# Swapping antibody side chains against a Streptomyces SH3 domain-containing protein

The target is an SH3 domain-containing protein from Streptomyces: MTQTAAVSAATLTLAGAAFVLAPSASAVGTSACNSGQSFIHSPFPGHLNTGPVNLRTSPSTGSSSKGLLAKGTSLNLYCWKVDRKGDWDYAKATSGAHKNTYGWVYDKYVDWK

The starting antibody Fv, numbered sequentially along each chain: VH: EVQLVESGGGLVQPGGSLRLSCAASEFTLSDYFMSWVRQAPGKGLEWVSVIPLSGITYYADSVKGRFTISRDSSKNTLYLQMNSLRAEDTAVYYCARLEKGVGFDYWGQGTLVTVSS VL: DIQMTQPPSPLFASVGDRVTITCRASQSISFILAWYQQKPGKAPKLLIYKADTLQSGVPSRFSGSGSETEFTLTISSLQPDDFATYYCQQGFNLPLTFGQGTKVEIK

The predicted pose of the binder on its target:
């Protein structure tokens, strides 16, 4: 059974319309950015200037936390959300306890160096 | 106060080359997105190029392949190397600081480039 | 590319008038919109960013509004110093693009 034929198998009906479900376009990913989208493929290095800082699921203080990042945690910064109450950066932690985890951090806590 | 001072403009023949400089004071140029914006005589503003903090350069299609933006951190200076100049490149060239989430918050006085036979 | 459209110049007005300048984006740019003032022989000056936020040192008679595709710069009571050309600019995506400008001239 080939991939084209397997599209009709039980895996197809299970994975059919749910293939690449909007996880790649979810509101918690780069789709929530309203600035810096042109730079996603050349992310900026940065780090936290304070801690502990929440690594959040969405760019708001009311959103869930994926965990706490210590002061000095290294980041890759991909794009950001400009907001009237303060900006949020979409980042991947590149050091510390949550290494390789993506999320949102409040821009005031980030040094872009 | 933040200052940006452009230099290097002048008259040049079509096909020629020119290098513009922009000296920055009161801030570290490499900590910001730095850009060139031009304005043809009597016309509107046109973005030309940007160099973000990363150093990866971006260009308007009209100048891609002919113009090169660069910076020298030791001199706190931005450059625009312009090659294969055309009449339509005639403009005042502004050096401008692009503040993330804001816009062009500081501009130099501009330097005139005239491309004419 | 995101095209920014402003009304054709000039816009004639008198001192004391309420002046409204519109700007339309060819696609949504959220509120990542800046307004600049430019006088002859001078560099542009940032007035408003994030569509409605005044830059430091800009008089309070200037205000901005709008989001997505439609934006407005308002001068509540035009002063002699306000006769100039006004540009909108989107900061959402490269290439960064400006409107063609709207020149405010004395009536």
């Amino acid at each position: 059974m080939t991939q084209t034929a397997a599209v009709s198998a039980a895996t197809l009906t299970l994975a059919g319309a749910a293939f690449v479900l909007a996880p790649s376009a979810s509101a918690v990913g780069t789709s929530a950015c309203n600035s810096g989208q042109s730079f996603i493929h050349s992310p900026f290095p940065g780090h936290l200037n304070t801690g502990p800082v929440n690594l959040r699921t969405s760019p708001s203080t009311g959103s869930s936390s994926k965990g706490l990042l210590a002061k000095g945690t290294s980041l890759n910064l991909y794009c950001w959300k400009v907001d009237r109450k303060g900006d949020w950066d979409y980042a991947k932690a590149t050091s510390g306890a949550h290494k390789n985890t993506y999320g949102w951090v409040y821009d005031k806590y980030v040094d872009w160096k | 106060e933040v200052q940006l001072v452009e230099s290097g403009g002048g008259l040049v023949q079509p096909g020629g080359s020119l290098r513009l400089s922009c000296a920055a004071s009161e801030f570290t140029l490499s900590d910001y997105f730095m850009s060139w914006v031009r304005q043809a005589p009597g016309k509107g503003l046109e973005w030309v190029s940007v160099i973000p903090l990363s150093g990866i350069t971006y260009y308007a299609d009209s100048v891609k392949g002919r113009f090169t933006i660069s910076r020298d951190s030791s001199k706190n200076t931005l450059y625009l190397q312009m090659n294969s100049l055309r009449a339509e490149d005639t403009a005042v060239y502004y050096c401008a600081r692009l503040e993330k989430g804001v816009g062009f918050d500081y501009w130099g006085q501009g330097t005139l480039v005239t491309v004419s036979s | 590319d995101i095209q920014m459209t402003q009304p054709p110049s000039p816009l004639f007005a008198s001192v004391g008038d309420r002046v409204t300048i519109t700007c339309r984006a060819s696609q949504s740019i959220s509120f990542i919109l800046a307004w600049y003032q430019q006088k002859p022989g001078k560099a542009p000056k940032l007035l408003i960013y994030k569509a409605d936020t005044l830059q430091s040192g800009v008089p309070s008679r200037f205000s901005g509004s709008g989001s997505e595709t439609e934006f407005t710069l308002t001068i509540s009571s035009l002063q002699p110093d306000d006769f100039a050309t006004y540009y909108c600019q989107q900061g959402f995506n490269l290439p960064l693009t400006f409107g063609q400008g709207t020149k405010v001239e004395i009536k």

All structures and binding changes here are computed predictions, not measurements.

## Tyrosine in place of VL Leu94

Is this CDR-L3 variant worth pursuing? No, it is predicted to bind far worse than the starting design. Leucine rests against the target's Ser38 and Phe39, with its backbone hydrogen-bonded to Ser38. Tyrosine may be too bulky here, but it yields no reliable pose to inspect.

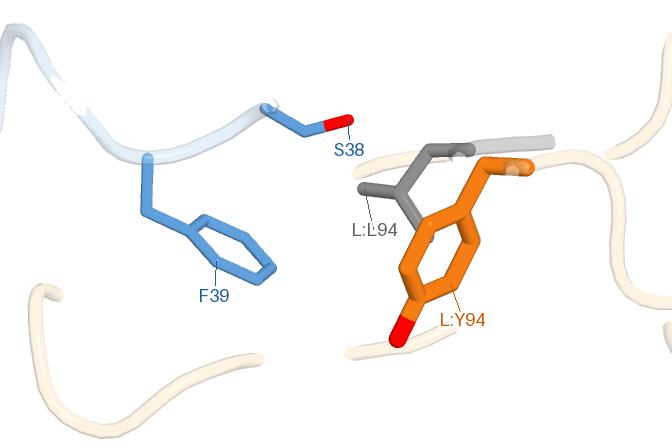
Tyrosine in place of VL Leu94 by Ser38 and Phe39, with the old side chain gray, the new orange and target residues blue. Here and below, any dashes link polar atoms that lie close in one sampled model; the text follows the consensus of the predictions, so the two can differ.

## Glutamine in place of VH Tyr58

Does binding go down after this CDR-H2 swap? Yes, predicted binding falls. Glutamine still touches the target's Phe39, but probably suits that ring less than tyrosine does. VL Asn93 and Leu94 also lose their hydrogen bonds to the target's Ser38.

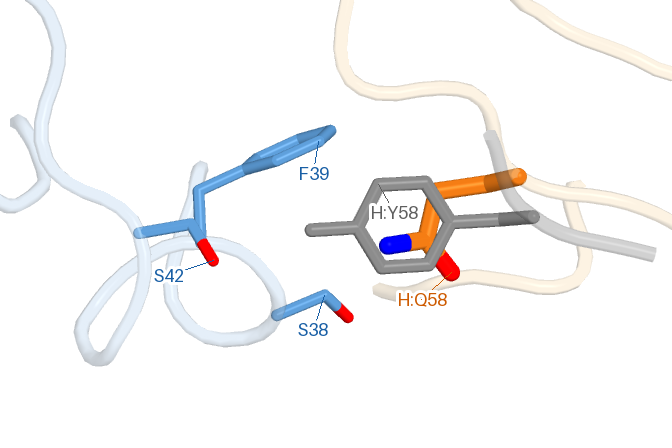
Glutamine in place of VH Tyr58, with target Ser38, Phe39 and Ser42.

## Isoleucine in place of VL Phe31

Does this CDR-L1 swap raise affinity? Yes, the predicted gain is large, and this becomes the working design. Phenylalanine lies against the target's Val82, Asp83 and Arg84, and isoleucine keeps Val82 and Arg84. The smaller side chain may let its neighbors settle closer: VL Lys50 gains a hydrogen bond to the backbone of target Asp83, and VL Asp52 nestles against Arg84.

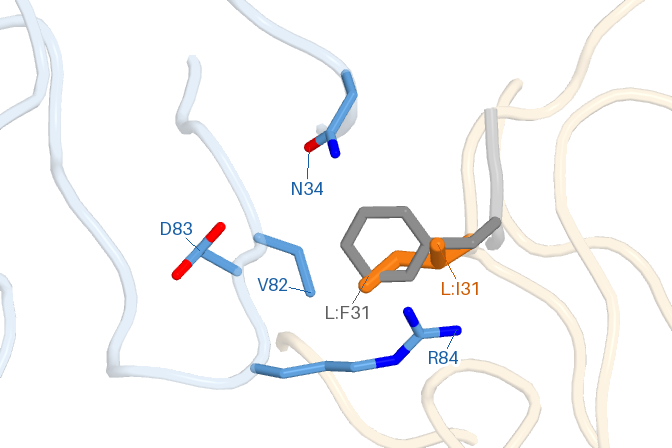
Isoleucine in place of VL Phe31, with target Asn34, Val82, Asp83 and Arg84.

## Glutamate in place of VL Asp52

What happens to binding with this CDR-L2 swap? It is expected to stay level, so aspartate remains. Both acids lie against the target's Arg84 and form a salt bridge with it.

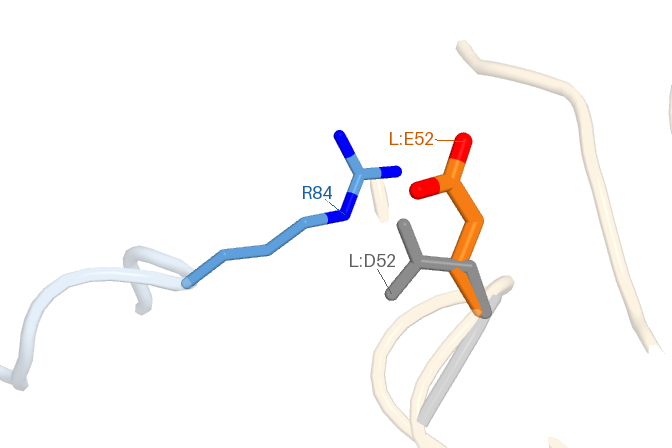
Glutamate in place of VL Asp52 by target Arg84, with the old binder overlaid on the new pose.

## Phenylalanine in place of VH Pro52

How does this CDR-H2 variant fare against the working design? It fares far worse in the prediction. Proline sits against the target's Phe39 and Phe44. The variant has no trustworthy pose, so contacts cannot explain the loss.

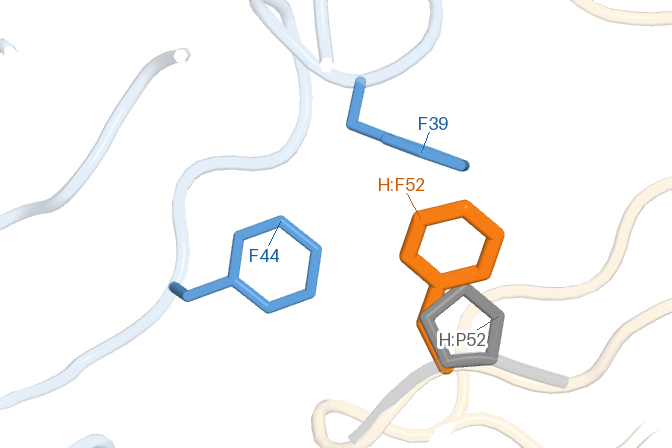
Phenylalanine in place of VH Pro52, overlaid on the earlier pose by target Phe39 and Phe44.

## Lysine in place of VL Ser30

Does this CDR-L1 variant lose or gain affinity? It loses a great deal of predicted affinity. Serine hydrogen-bonds to the target's Asn34, whereas lysine only grazes it, suggesting that so close a partner needs a short polar side chain.

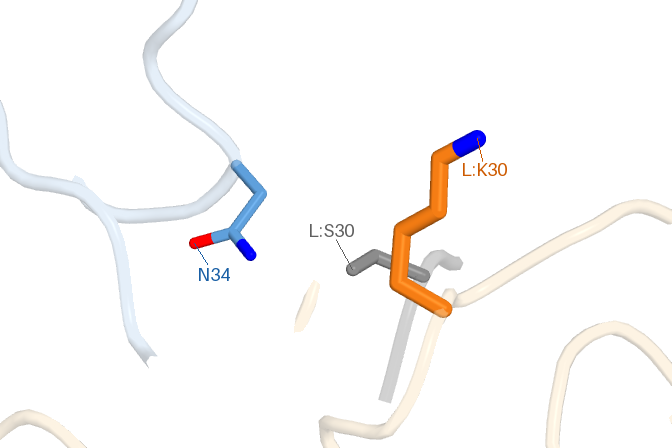
Lysine in place of VL Ser30, with target Asn34.

## Valine in place of VL Ile32

Is this CDR-L1 variant worth keeping? Yes, it is predicted to bind better and becomes the working design. Valine retains isoleucine's contacts with the target's Asn34 and Val82. Shedding a carbon may allow a closer approach, since the backbone of VL Gly91 now hydrogen-bonds to the target's Ser35.

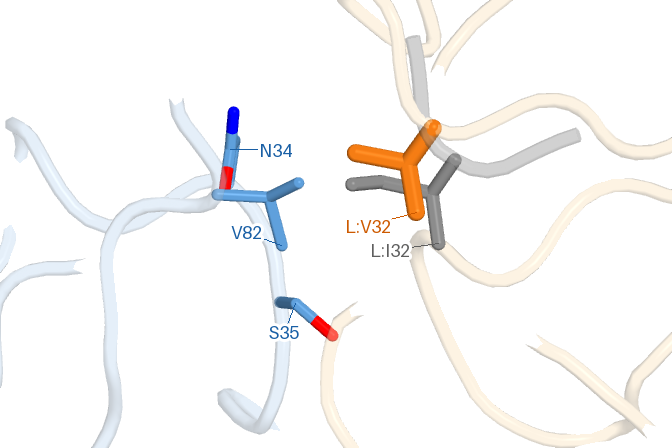
Valine in place of VL Ile32, with target Asn34, Ser35 and Val82.

## Leucine in place of VH Ser54, glutamate in place of VL Ile31 and glutamate in place of VL Asp52

Do these swaps together lower binding? Yes, predicted binding drops sharply. VH Leu54 trades serine's contact with target Phe44 for Pro45, while VL Glu52 keeps the salt bridge to target Arg84. VL Glu31 also pairs with Arg84, but gives up hydrophobic contact with the target's Val82 and brings negative charge near its Asp83. That repulsion may hurt, though the combination leaves the cause uncertain.

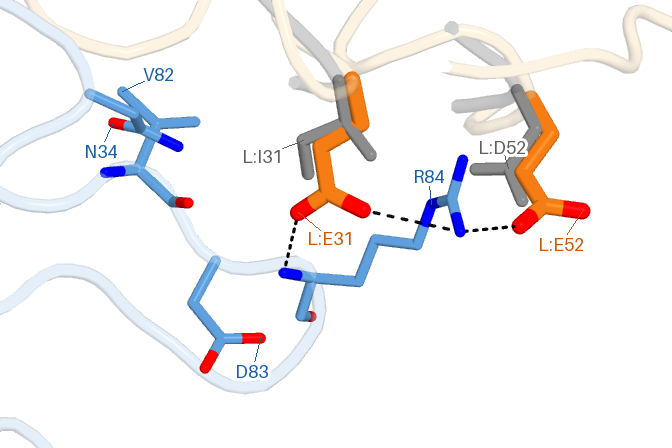
Glutamate in place of both VL Ile31 and Asp52, with target Asn34, Val82, Asp83 and Arg84.

## Tyrosine in place of VH Pro52, threonine in place of VH Leu53 and serine in place of VH Gly101

Do these CDR-H2 and CDR-H3 swaps raise affinity? Yes, modelled affinity improves, and all three enter the working design. The pose shifts. Tyrosine keeps proline's contacts with target Phe39 and Phe44, adds Ile40 and His41, and hydrogen-bonds to the Phe39 backbone.

Leucine and glycine only brush the target. Threonine instead hydrogen-bonds to the backbone of its Trp112 and touches Lys113, while serine hydrogen-bonds to its Trp80 and Asp87. These polar links plausibly help, but no single swap can take the credit.

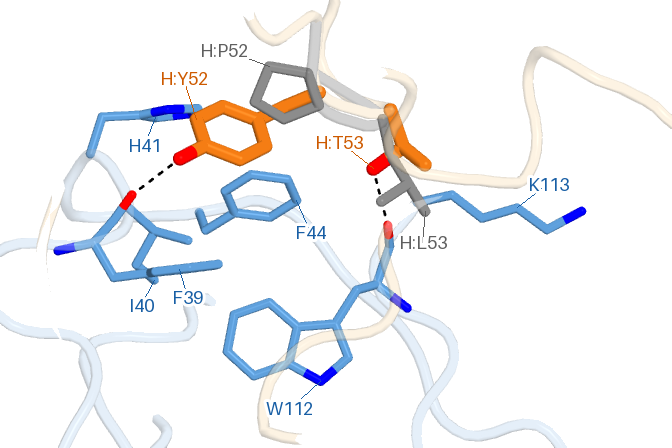
Tyrosine in place of VH Pro52 and threonine in place of VH Leu53, with target Phe39, Ile40, His41, Phe44, Trp112 and Lys113 and the old binder overlaid on the new pose.

## Isoleucine in place of VH Thr53

What does this CDR-H2 swap do to binding? Binding is expected to deteriorate greatly. Isoleucine still touches the target's Lys113 but lacks the hydroxyl that bonds to the Trp112 backbone, probably an important anchor. VH Asp31 also loses its salt bridge to Lys113.

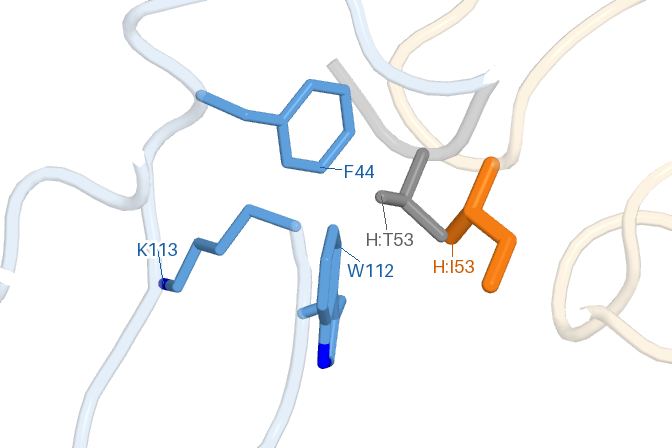
Isoleucine in place of VH Thr53, with target Phe44, Trp112 and Lys113.

## Leucine in place of VH Phe33

How does this CDR-H1 variant compare with the working design? It is predicted to fare far worse. Phenylalanine meets the target's Phe39 and Phe44, whereas leucine hardly reaches Phe39 and misses Phe44. Spanning the pair seems to take a broad ring.

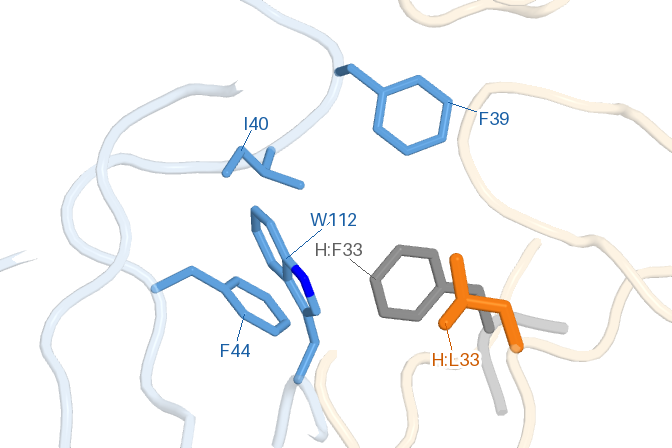
Leucine in place of VH Phe33, with target Phe39, Ile40, Phe44 and Trp112.

## Histidine in place of VH Tyr52, tyrosine in place of VL Asp52 and methionine in place of VL Leu94

Does this combination lose or gain affinity? It suffers a large predicted loss. Of the target residues that VH Tyr52 touches, histidine retains only Phe44. VL Tyr52 lies against target Arg84 without a salt bridge. VL Met94 keeps target Phe39 but loses the backbone hydrogen bond to Ser38. Any of these could contribute.

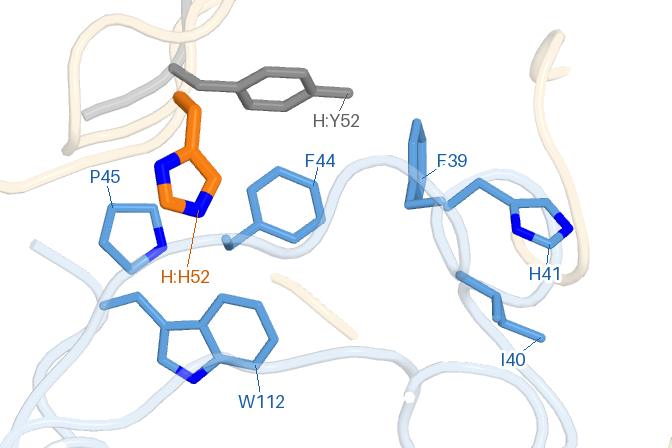
Histidine in place of VH Tyr52, with target Phe39, Ile40, His41, Phe44, Pro45 and Trp112.

## Tyrosine in place of VH Asp31

Is this CDR-H1 variant worth pursuing? Not for binding, which is predicted to be about unchanged, so aspartate stays. Tyrosine keeps contact with the target's Lys113 without the salt bridge, suggesting that this charge pair is replaceable.

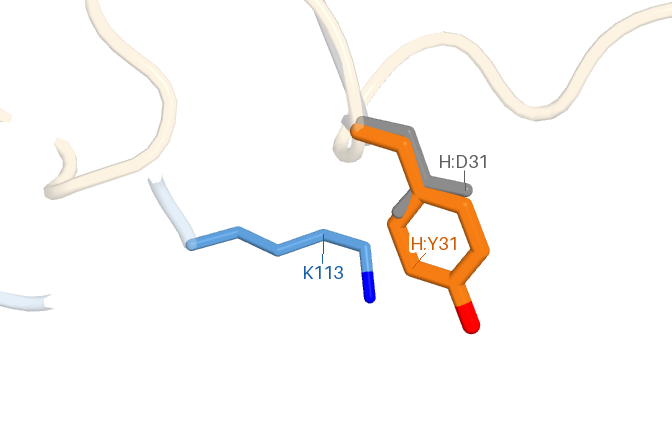
Tyrosine in place of VH Asp31, with target Lys113.

## Phenylalanine in place of VH Tyr52

Does binding go down with this swap? Yes, predicted binding falls steeply. The ring still meets the target's Phe39 and Phe44, but loses Ile40, His41 and the hydrogen bond to the Phe39 backbone. VH Phe33 also parts from both target rings. Only a hydroxyl has been removed, so it probably holds this arrangement together.

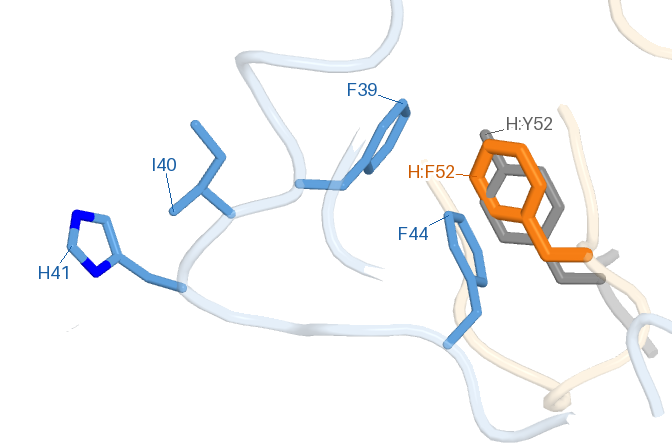
Phenylalanine in place of VH Tyr52, with target Phe39, Ile40, His41 and Phe44.

## Tryptophan in place of VH Tyr52

Does this swap raise affinity? No, it greatly reduces computed affinity. Tryptophan touches the target's Phe39, Phe44 and Trp80, but loses Ile40, His41 and the backbone hydrogen bond. VH Phe33 again loses its partners. Extra aromatic surface apparently cannot replace a well-placed hydroxyl.

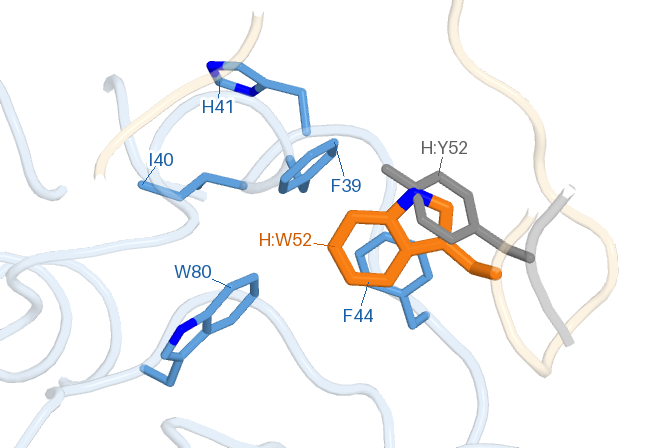
Tryptophan in place of VH Tyr52, with target Phe39, Ile40, His41, Phe44 and Trp80.

## Glutamate in place of VL Asp52

What happens when this swap is made in the current working design? Predicted binding stays level, and aspartate is kept. Either acid pairs with the target's Arg84, whose flexible side chain probably accommodates both lengths.

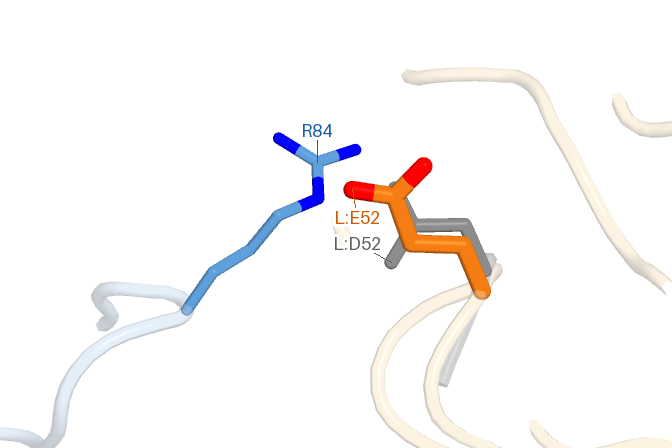
Glutamate in place of VL Asp52, with target Arg84.

## What the predictions favor

The best design carries VH Tyr52, Thr53 and Ser101 with VL Ile31 and Val32, and is predicted to bind far better than the start.

Its sequence is: VH: EVQLVESGGGLVQPGGSLRLSCAASEFTLSDYFMSWVRQAPGKGLEWVSVIYTSGITYYADSVKGRFTISRDSSKNTLYLQMNSLRAEDTAVYYCARLEKSVGFDYWGQGTLVTVSS VL: DIQMTQPPSPLFASVGDRVTITCRASQSISIVLAWYQQKPGKAPKLLIYKADTLQSGVPSRFSGSGSETEFTLTISSLQPDDFATYYCQQGFNLPLTFGQGTKVEIK

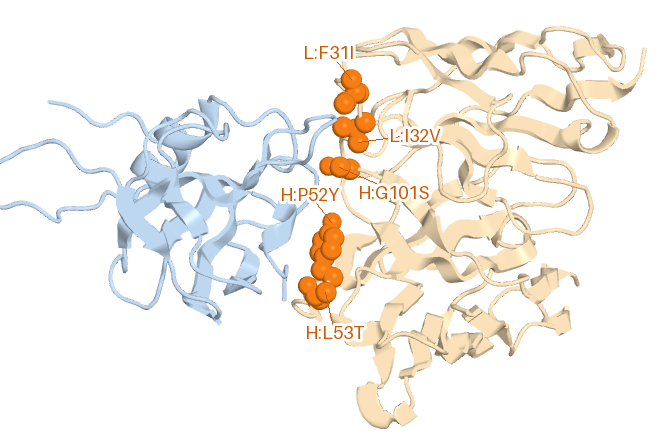
The final complex, with the target pale blue, the binder pale orange and side chains that differ from the start as orange spheres.

Against the target's Phe39 and Phe44, the predictions favor phenylalanine at VH 33 and tyrosine at VH 52, whose hydroxyl reaches the Phe39 backbone. They favor small polar side chains at VH 53 for the target's Trp112 backbone and at VL 30 for its Asn34. VH Ser101 fits this pattern, though it is never tested alone. Beside the target's Val82, compact hydrophobic residues do best at VL 31 and 32.

The modelled interface also keeps VL Leu94 at the target's Ser38 and Phe39, and three charged partners: VH Lys100 for target Asp89 and Asp107, VL Lys50 for Asp87, and either acid at VL 52 for Arg84.

The predictions argue against removing the hydroxyls at VH 52 and 53, shrinking VH Phe33, and placing lysine at VL 30 or tyrosine at VL 94. Glutamine at VH 58 does poorly in the starting pose, and negative charge near the target's Asp83 is a less certain hazard.